The target is a CARD domain-containing protein from Oryzias: MSAKKALKKCLQSLSSDEFNAFISELLDREGEPRVYKNQVEGKGVIEVTNVMVNVFSERNVLSVAVEVLREANLGGFADQLAASAPVSAPVPAPVASGPAPSNPAPSPGGSLSAKEFVEKYKMELIKRLTDTDPLFDLLLHHKVLSGHSYSEFKALPTDRGRMSKLLMGPYLKSKATCEIFYNFLKEEQPFLIDELLEN

The starting nanobody, numbered sequentially rather than by an antibody scheme: QLQLVESGGGLVQPGGSLRLSCEASGFTVRGGGVYWYRQAPGKQRELVAFIWRSGKRSYADSVKGRFTISRDNAKNTVYLQMNSLRPEDTAIYYCAKYTYRPRSSRFYWGKGTPVTVSS

The predicted pose of the binder on its target:
């Protein structure tokens, strides 16, 4: 949701080679403010994210990152990141109240079963999942849906209607079917999962 | 600009083999799932195989044991090795990539590569 979280997620999705290309273009950027080699040399995604937020501010960091991604020939990632940045986000002062994240989400998201996740976040999933065609193709592929049920879902005109029928109906009631659904989200919508688990 | 370009299709006899390639540009094949679909004339498009970011693979029952999906991250390419081809495998084969954006997610398609299996 925040610019910092969005940038972190984007950089985490890059391969090692893509991340190095991003760093190279970031360092080649001219003008102030700028990032210097000693600030990012040997650093991973988390540290580079922090450096960029500190140098460019929360307000500007996403526009800079989009520019750098395009220069690194990573335009698909740039498009994804640009779409995540609504224009009216306010800019806080970038100085740290840098407490180490006082530990943590109180409940460990990693121990939540797929079934518990689906039940807990059912309403948010109905509201927020879009472009659901590949999900339903996958559910047919894994035989969670019969051919008849698949056709009924595909006849529904909206993602919200499809998700409501799926999550309120009998289709994801077992550990195995919930795992199929959860694994799709984990692979294709990791930012959504991260946002939900933080709330 | 996100692009997926399929190649390797053609005419082959039953029992033959083809290797399809899906070369990506504007994103990496390692960064998310890549899906192979096919569409026979007059039929609905069907999911045939996929490989996820984690490397997990899956296949439709109709092709299991005959088709193999693989990924070459250095070449930014996903392959579909199709063995023991049958006339019912005749279709246009598409690769596809799902990209998530908070305001608009997109499922991107290549232009397709035709495969004809005939005696």
């Amino acid at each position: 949701m925040s610019a910092k979280k969005a940038l972190k997620k984007c950089l985490q999705s890059l391969s090692s080679d893509e991340f190095n290309a991003f760093i190279s273009e970031l360092l080649d950027r001219e003008g102030e403010p700028r990032v210097y080699k000693n600030q990012v040399e040997g650093k991973g995604v988390i540290e580079v994210t922090n450096v960029m937020v500190n140098v460019f501010s929360e307000r500007n960091v996403l526009s800079v990152a989009v520019e750098v991604l395009r220069e690194a020939n990573l335009g698909g990632f740039a498009d994804q990141l640009a779409a995540s940045a609504p224009v009216s986000a306010p800019v806080p002062a970038p100085v740290a109240s840098g407490p180490a994240p006082s530990n943590p989400a109180p409940s460990p998201g990693g121990s939540l079963s797929a079934k518990e996740f689906v039940e807990k976040y059912k309403m948010e999933l109905i509201k927020r999942l879009t472009d659901t065609d590949p999900l339903f193709d996958l559910l047919l592929h894994h035989k969670v849906l019969s051919g008849h049920s698949y056709s009924e879902f595909k006849a529904l005109p909206t993602d919200r209607g499809r998700m409501s029928k799926l999550l309120m109906g009998p289709y994801l009631k077992s550990k195995a079917t919930c795992e199929i659904f959860y694994n799709f989200l984990k692979e294709e919508q990791p930012f959504l999962i991260d946002e939900l688990l933080e709330n | 600009q996100l692009q997926l370009v399929e190649s390797g299709g053609g005419l082959v006899q039953p029992g033959g083999s083809l290797r399809l390639s899906c070369e990506a540009s504007g994103f990496t094949v390692r960064g998310g799932g890549v899906y192979w679909y096919r569409q026979a004339p007059g039929k609905q498009r069907e999911l045939v195989a996929f490989i996820w970011r984690s490397g997990k693979r899956s296949y439709a029952d109709s092709v299991k044991g005959r088709f193999t999906i693989s990924r070459d991250n250095a070449k930014n390419t996903v392959y579909l090795q199709m063995n023991s081809l049958r006339p019912e495998d005749t279709a246009i084969y598409y690769c596809a990539k799902y990209t998530y954006r908070p305001r608009s997610s997109r499922f991107y398609w290549g232009k397709g590569t035709p495969v004809t299996v005939s005696s």

All structures and binding outcomes described here are computed predictions, not measurements.

The first candidate has aspartate in place of Ser58, a CDR2 residue that hydrogen-bonds to target His141 and rests against it. The substitution is predicted to destabilize the complex severely, and the starting design remains the parent, the design on which the next candidate is built. No reliable binding arrangement emerges, so there are no new contacts to read. The site may suit a small neutral hydroxyl better than a charged carboxylate.

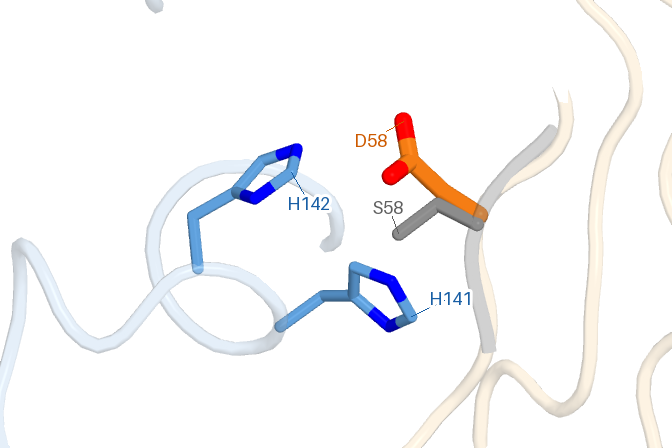
Aspartate (new side chain, orange) in place of Ser58 (old, gray), overlaid on the parent's pose beside target His141 and His142 (blue). Here and below, any dashes link polar atoms that lie close in one sampled model; some don't hold up in repeat predictions, and the text doesn't count them.

The next candidate puts isoleucine in place of Gly31, a CDR1 residue with no consistent target contact. This is predicted to strengthen binding, and Ile31 is carried forward. The isoleucine makes no lasting contact either, but the nanobody shifts. Its Arg53 gains packing against target Glu187 and a hydrogen bond to that residue's backbone, its Tyr98 bonds to the backbone of target Asp131, and its Tyr100 leaves target Gln189. The benefit looks indirect, perhaps because a branched residue restricts the loop's shape.

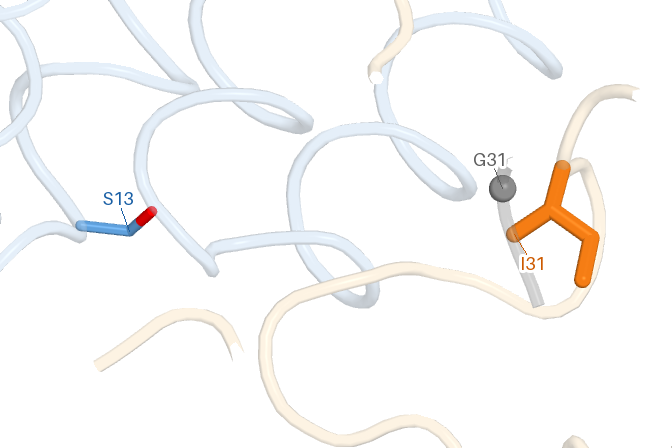
Isoleucine in place of Gly31, shown with target Ser13.

Arginine in place of Ser58 again replaces the hydroxyl that bonds to target His141. Binding is predicted to weaken sharply, and the parent stays. The nanobody cannot be placed with confidence. Since side chains of both charges fare badly here, the likely requirement is a compact, neutral partner for the histidine.

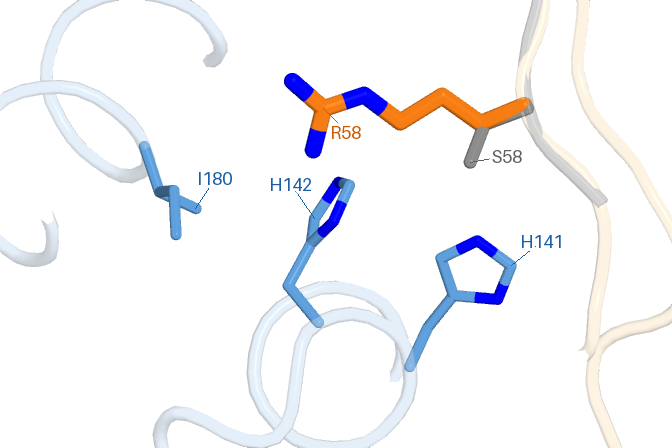
Arginine in place of Ser58, overlaid on the parent's pose with target His141, His142 and Ile180.

Serine in place of Gly32 adds a small side chain at a CDR1 position that has no steady partner on the target. The candidate is predicted to destabilize the complex greatly and is set aside. The nanobody moves, while Ser32 finds no regular contact. The contacts do not explain the loss, though the loop may need a backbone shape that glycine adopts most easily.

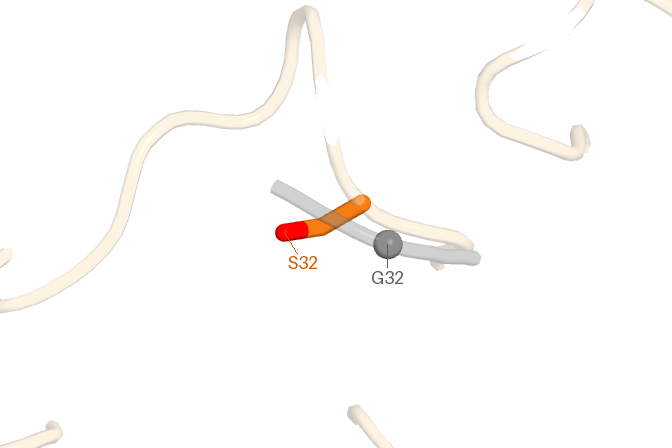
Serine in place of Gly32, with the parent overlaid on the new pose and no target residue close enough to draw.

Two CDR3 substitutions come together: alanine in place of Thr99, which has no persistent contact, and glycine in place of Ser104, which grazes target Thr130. The pair is predicted to stabilize the complex substantially, and both enter the parent. Ala99 still has no steady partner and Gly104 only brushes target Gln189. In the shifted pose, however, binder Tyr100 hydrogen-bonds to the backbone of target Glu187, and the backbone of binder Ser105 bonds to target Gln189. Smaller residues may let the loop settle against the target, though neither substitution can be credited alone.

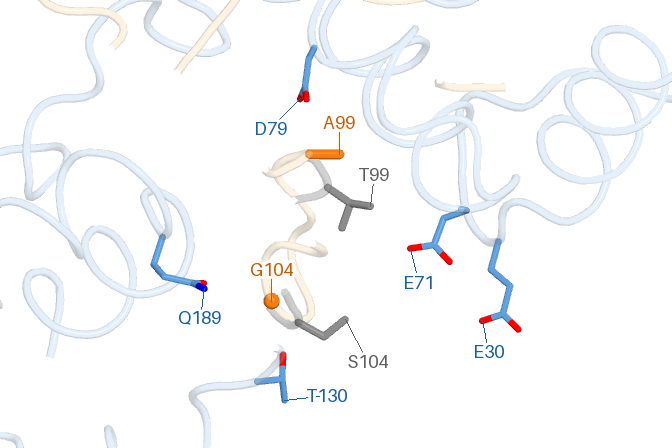
Alanine in place of Thr99 and glycine in place of Ser104, with target residues including Asp79, Thr130 and Gln189.

Another candidate carries arginine in place of Tyr35 and tyrosine in place of Arg101. In the parent, Tyr35 of CDR1 lies against target Glu188 and hydrogen-bonds to it, while Arg101 of CDR3 just reaches target Phe191. Together they are predicted to weaken binding greatly, so neither is kept. Arg35 turns to target Pro134, packing there and bonding to its backbone, Tyr101 meets target Arg70, and binder Tyr100 loses target Phe191. Losing the tyrosine's hold on Glu188 is a plausible cause, as the arginine does not pair with that glutamate despite its opposite charge.

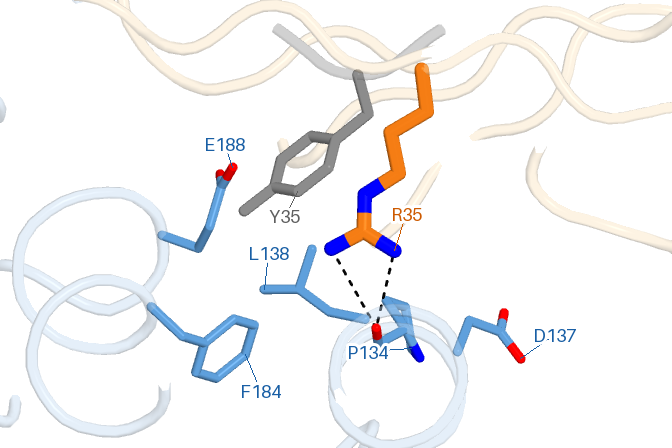
Arginine in place of Tyr35, among target Pro134, Asp137, Leu138, Phe184 and Glu188.

Glutamate in place of Gly33 alters a CDR1 residue in light contact with target Glu187 and Glu188. A large destabilization of the complex is predicted, and the glycine stays. No dependable pose is found. An acidic side chain beside two target glutamates probably brings both crowding and charge repulsion.

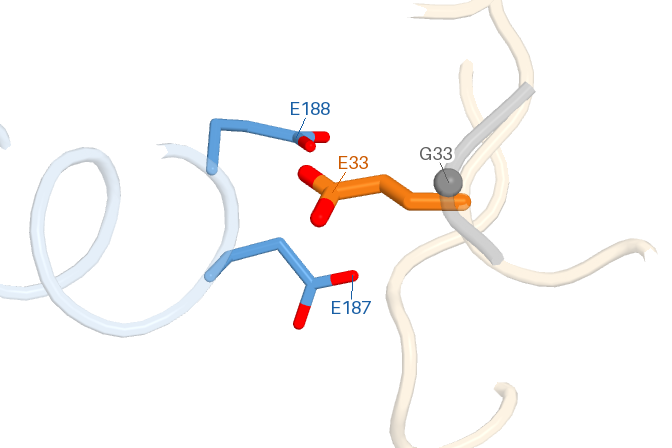
Glutamate in place of Gly33, overlaid on the parent's pose beside target Glu187 and Glu188.

The following candidate combines histidine in place of Tyr35 with alanine in place of Tyr98. Both tyrosines pack against target Glu188, to which Tyr35 also hydrogen-bonds. Tyr98, in CDR3, further touches target Pro134 and Phe184 and bonds to the backbone of target Asp131. The combination is predicted to weaken binding drastically and is dropped. Its position on the target is uncertain. Shrinking both residues likely hollows out the middle of the interface, although their shares of the loss cannot be separated.

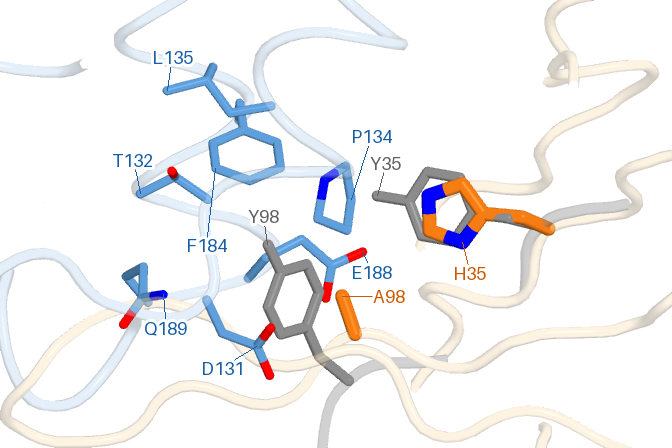
Histidine in place of Tyr35 and alanine in place of Tyr98, overlaid on the parent's pose near target Asp131, Pro134, Phe184 and Glu188.

Aspartate in place of Ile31 is paired with tyrosine in place of Trp52. Ile31 has no stable contact in this parent, whereas Trp52 of CDR2 spreads over target Leu138, Asn183, Phe184 and Glu187. These substitutions are predicted to destabilize the complex strongly, leaving the parent unchanged. Tyr52 retains only Leu138 and Glu187, and Asp31 finds no partner. As the pose shifts, CDR3 gains bonds to target Thr130, but its Tyr100 loses those to target Glu187 and Glu188. The smaller ring may cover too little surface, and removing Ile31 may undo its earlier benefit.

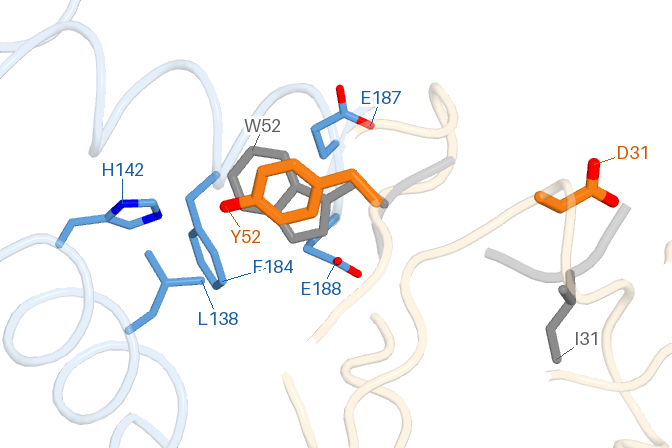
Aspartate in place of Ile31 and tyrosine in place of Trp52, with the parent overlaid on the new pose near target Leu138, Phe184 and Glu187.

Next come aspartate in place of Ser54 in CDR2 and lysine in place of Arg106 in CDR3. The old residues make only glancing contact, with target Glu187 and Asp131 respectively. Binding is predicted to strengthen, and this candidate becomes the parent. Asp54 has no regular contact and Lys106 still only skims Asp131. The gains lie elsewhere in a shifted pose: the backbones of binder Gln1 and Thr28 bond to target Asn73 and Asp79 respectively, and binder Ile31 settles against Asp79. This added foothold may outweigh what binder Trp52 loses at target Leu138 and binder Tyr100 loses at target Glu188 and Phe191. Which substitution drives the shift is unclear.

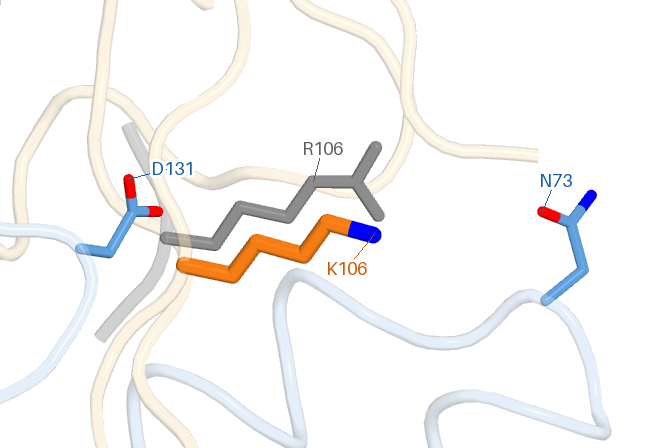
Lysine in place of Arg106, with target Asn73 and Asp131.

In CDR3, methionine in place of Pro102 accompanies histidine in place of Ser105. The proline sits against target Ser63 and Phe191, and the serine bonds to the backbone of target Glu188 and, through its own backbone, to target Gln189. The result is a predicted weakening of binding, and the parent is retained. Met102 reaches target Glu30 instead, while His105 keeps the Glu188 bond but merely packs against Gln189. Binder Thr28 loses its bond to target Asp79, and binder Ile31 leaves target Asp79 and Gln80, suggesting that the bulkier loop tilts CDR1 away.

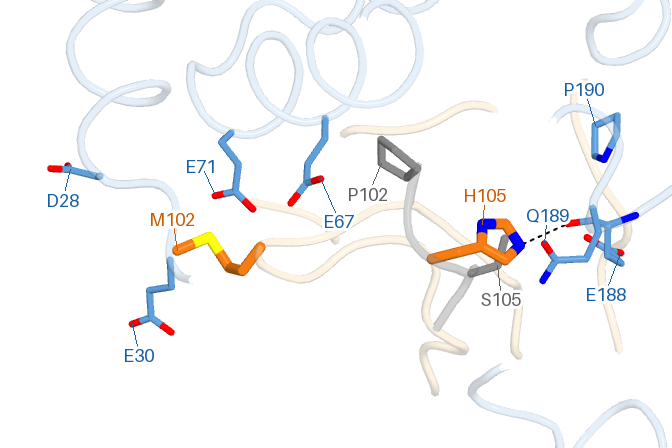
Methionine in place of Pro102 and histidine in place of Ser105, with target residues including Glu30, Glu188 and Gln189.

Lysine in place of Arg53 is tried with isoleucine in place of Tyr98. Arg53, in CDR2, holds target Glu187 by packing and a backbone hydrogen bond, and Tyr98 spans target Asp131, Pro134, Phe184 and Glu188. The pair is predicted to destabilize the complex severely and is not adopted. Lys53 keeps its partner and even adds a salt bridge to it. Ile98, however, loses Phe184 and the bond to Asp131, and contacts with target Asn73 and Asp79 disappear. The missing ring and hydroxyl at position 98 are the likelier cause, though this candidate does not isolate them.

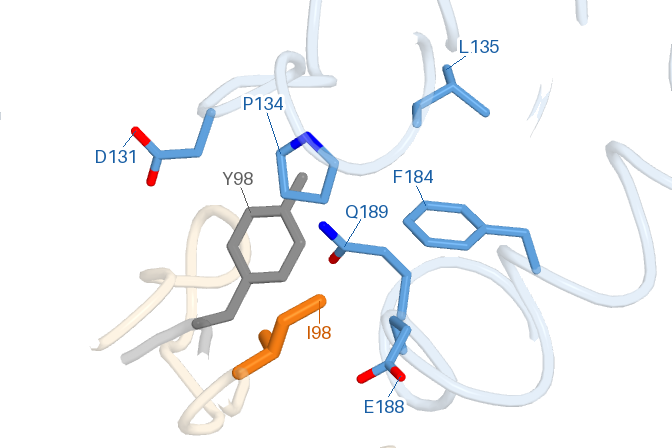
Isoleucine in place of Tyr98, near target Asp131, Pro134, Phe184 and Glu188.

Proline in place of Tyr100 replaces a CDR3 residue that lies against target Ala82, Glu187, Glu188 and Pro190. The tyrosine also bonds to the backbone of Glu187 and, through its own backbone, to target Arg70. Predicted binding is essentially unchanged, and the parent keeps Tyr100. Pro100 preserves the Arg70 bond and nestles against target Pro190 and Phe191. The large ring therefore appears dispensable, possibly because proline compensates with rigidity and nonpolar packing.

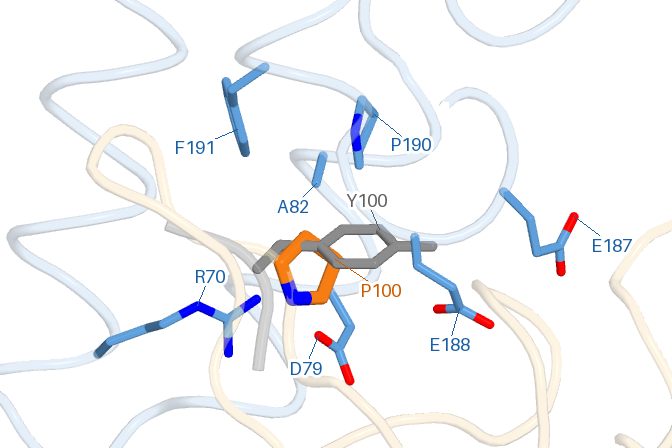
Proline in place of Tyr100, with target residues including Arg70, Glu187, Pro190 and Phe191.

Serine in place of Thr28 removes a methyl group from a CDR1 residue that packs against target Asp79 and bonds to it through the backbone. This is predicted to weaken binding greatly, so threonine stays. Ser28 has no lasting contact, and in the altered pose binder Gln1 releases target Asn73 while binder Ile31 leaves target Asp79 and Gln80. Threonine's branch may supply the packing or loop shape that holds this whole edge in position.

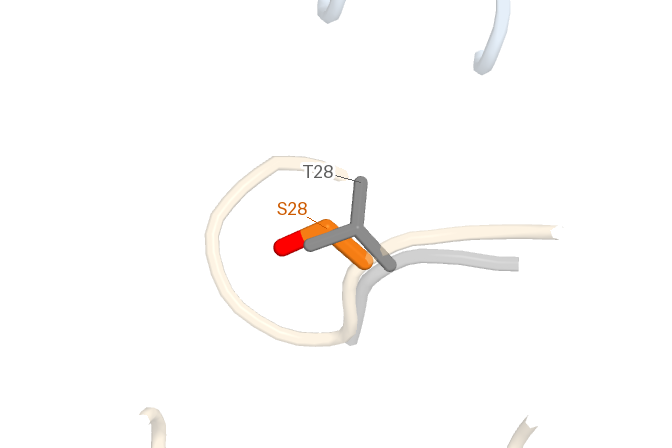
Serine in place of Thr28, with the parent overlaid on the new pose and no target residue near enough to show.

Serine in place of Gly32 returns, now in a parent where the glycine lightly touches target Glu187 and Glu188. Once more it is predicted to destabilize the complex strongly and is discarded. Ser32 only grazes Glu187. Binder Tyr98 gains contacts with target Asp131 and Gln189, but the nanobody loses contacts at target Asn73 and Asp79. The same outcome in two parents supports a role for glycine in shaping CDR1.

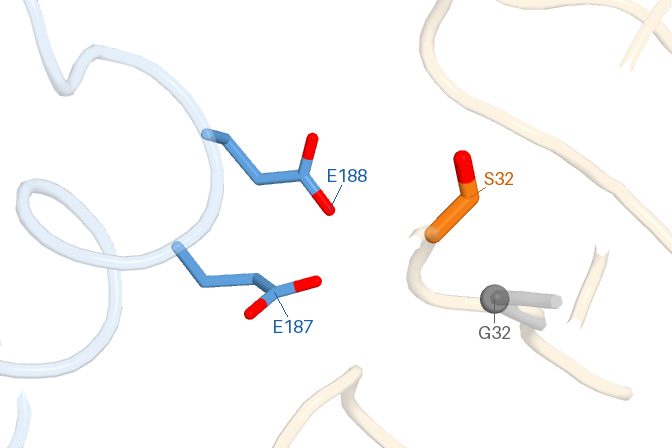
Serine in place of Gly32, beside target Glu187 and Glu188.

Leucine in place of Ser58 exchanges the hydrogen-bonding partner of target His141 for a nonpolar side chain. Binding is predicted to weaken, and the parent stands. Leu58 still rests on His141 but cannot hydrogen-bond through its side chain, and binder Leu47 and Phe50 both lose touch with that histidine. The penalty is milder than with aspartate or arginine in earlier parents, suggesting that the site tolerates neutral bulk better than charge while still preferring a small hydroxyl.

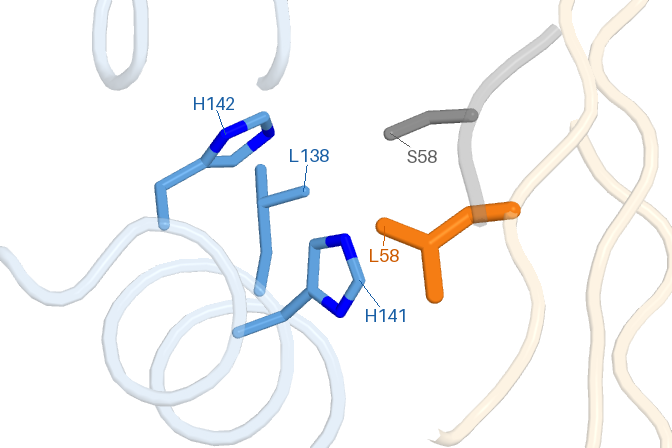
Leucine in place of Ser58, with target Leu138, His141 and His142.

Methionine in place of Phe50 comes with valine in place of Tyr98. Phe50, in CDR2, covers target Leu138 and His141, while Tyr98 bonds to the backbone of target Asp131 and touches target Pro134, Phe184 and Glu188. The complex is predicted to be greatly destabilized, and neither substitution is kept. Met50 holds only Leu138, Val98 holds only Glu188, and contacts with target Asn73 and Asp79 are lost. The replacements probably cannot bridge neighboring target residues as the aromatic rings do.

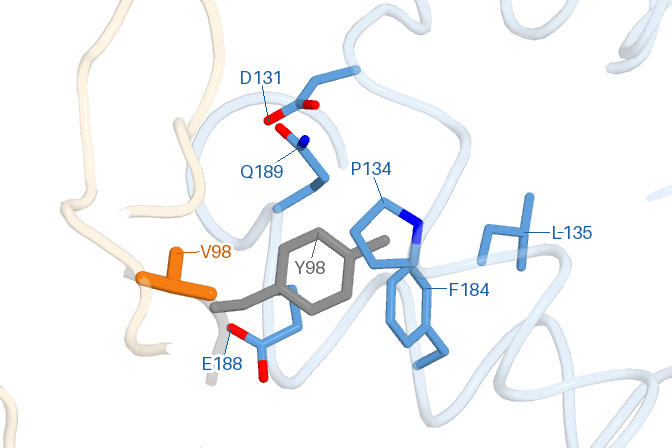
Valine in place of Tyr98, near target Asp131, Pro134, Phe184 and Glu188.

A further candidate has lysine in place of Gly32, which brushes target Glu187 and Glu188, and tyrosine in place of Phe50, which lies on target Leu138 and His141. It is predicted to weaken binding and does not replace the parent. Lys32 forms a salt bridge with target Glu71, and Tyr50 keeps Leu138 but trades His141 for packing and a hydrogen bond with target His142. These gains apparently fail to repay the contacts lost at target Asn73 and Asp79. They may explain why the loss is smaller than with serine at position 32, although the two substitutions cannot be judged separately.

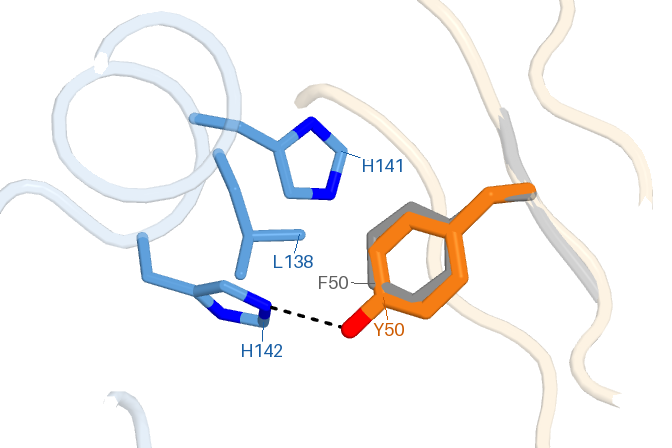
Tyrosine in place of Phe50, with the parent overlaid on the new pose near target Leu138, His141 and His142.

The best design overall carries isoleucine in place of Gly31, aspartate in place of Ser54, alanine in place of Thr99, glycine in place of Ser104 and lysine in place of Arg106. Together these are predicted to strengthen binding greatly over the start, with a confidently modelled interface.

Its sequence is: QLQLVESGGGLVQPGGSLRLSCEASGFTVRIGGVYWYRQAPGKQRELVAFIWRDGKRSYADSVKGRFTISRDNAKNTVYLQMNSLRPEDTAIYYCAKYAYRPRGSKFYWGKGTPVTVSS

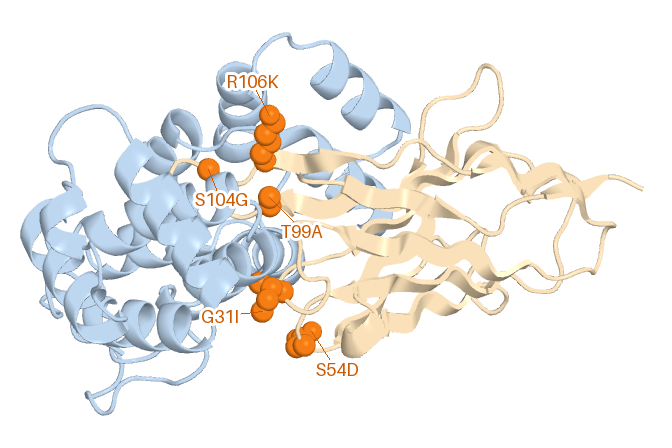
The whole final complex, with the target in pale blue, the nanobody in pale orange and side chains that differ from the start as orange spheres.

The predictions favor a binder with an aromatic core: Tyr35 on target Glu188, Phe50 on target Leu138 and His141, Trp52 across target Asn183, Phe184 and Glu187, and Tyr98 reaching from target Asp131 to Glu188. Every candidate that changes one of these is predicted to weaken binding, though each carries a second substitution. Binder position 58 does best with serine, a small neutral partner for His141. In the framework, Tyr37 and Arg45 engage target Asp137 and Asp61 pairs with target Lys143, but their importance is untested.

Around that core, loop shape appears to matter most. The favored CDR1 has branched residues at 28 and 31, lying against target Asp79, and glycines at 32 and 33. The favored CDR3 has small residues at 99 and 104 as a pair, retains Pro102 and Ser105, and accepts tyrosine or proline at 100. The predictions argue against charge or bulk at binder position 58, an acid at 33, smaller side chains in the aromatic core, and new local contacts that come at the cost of the hold on target Asn73 and Asp79.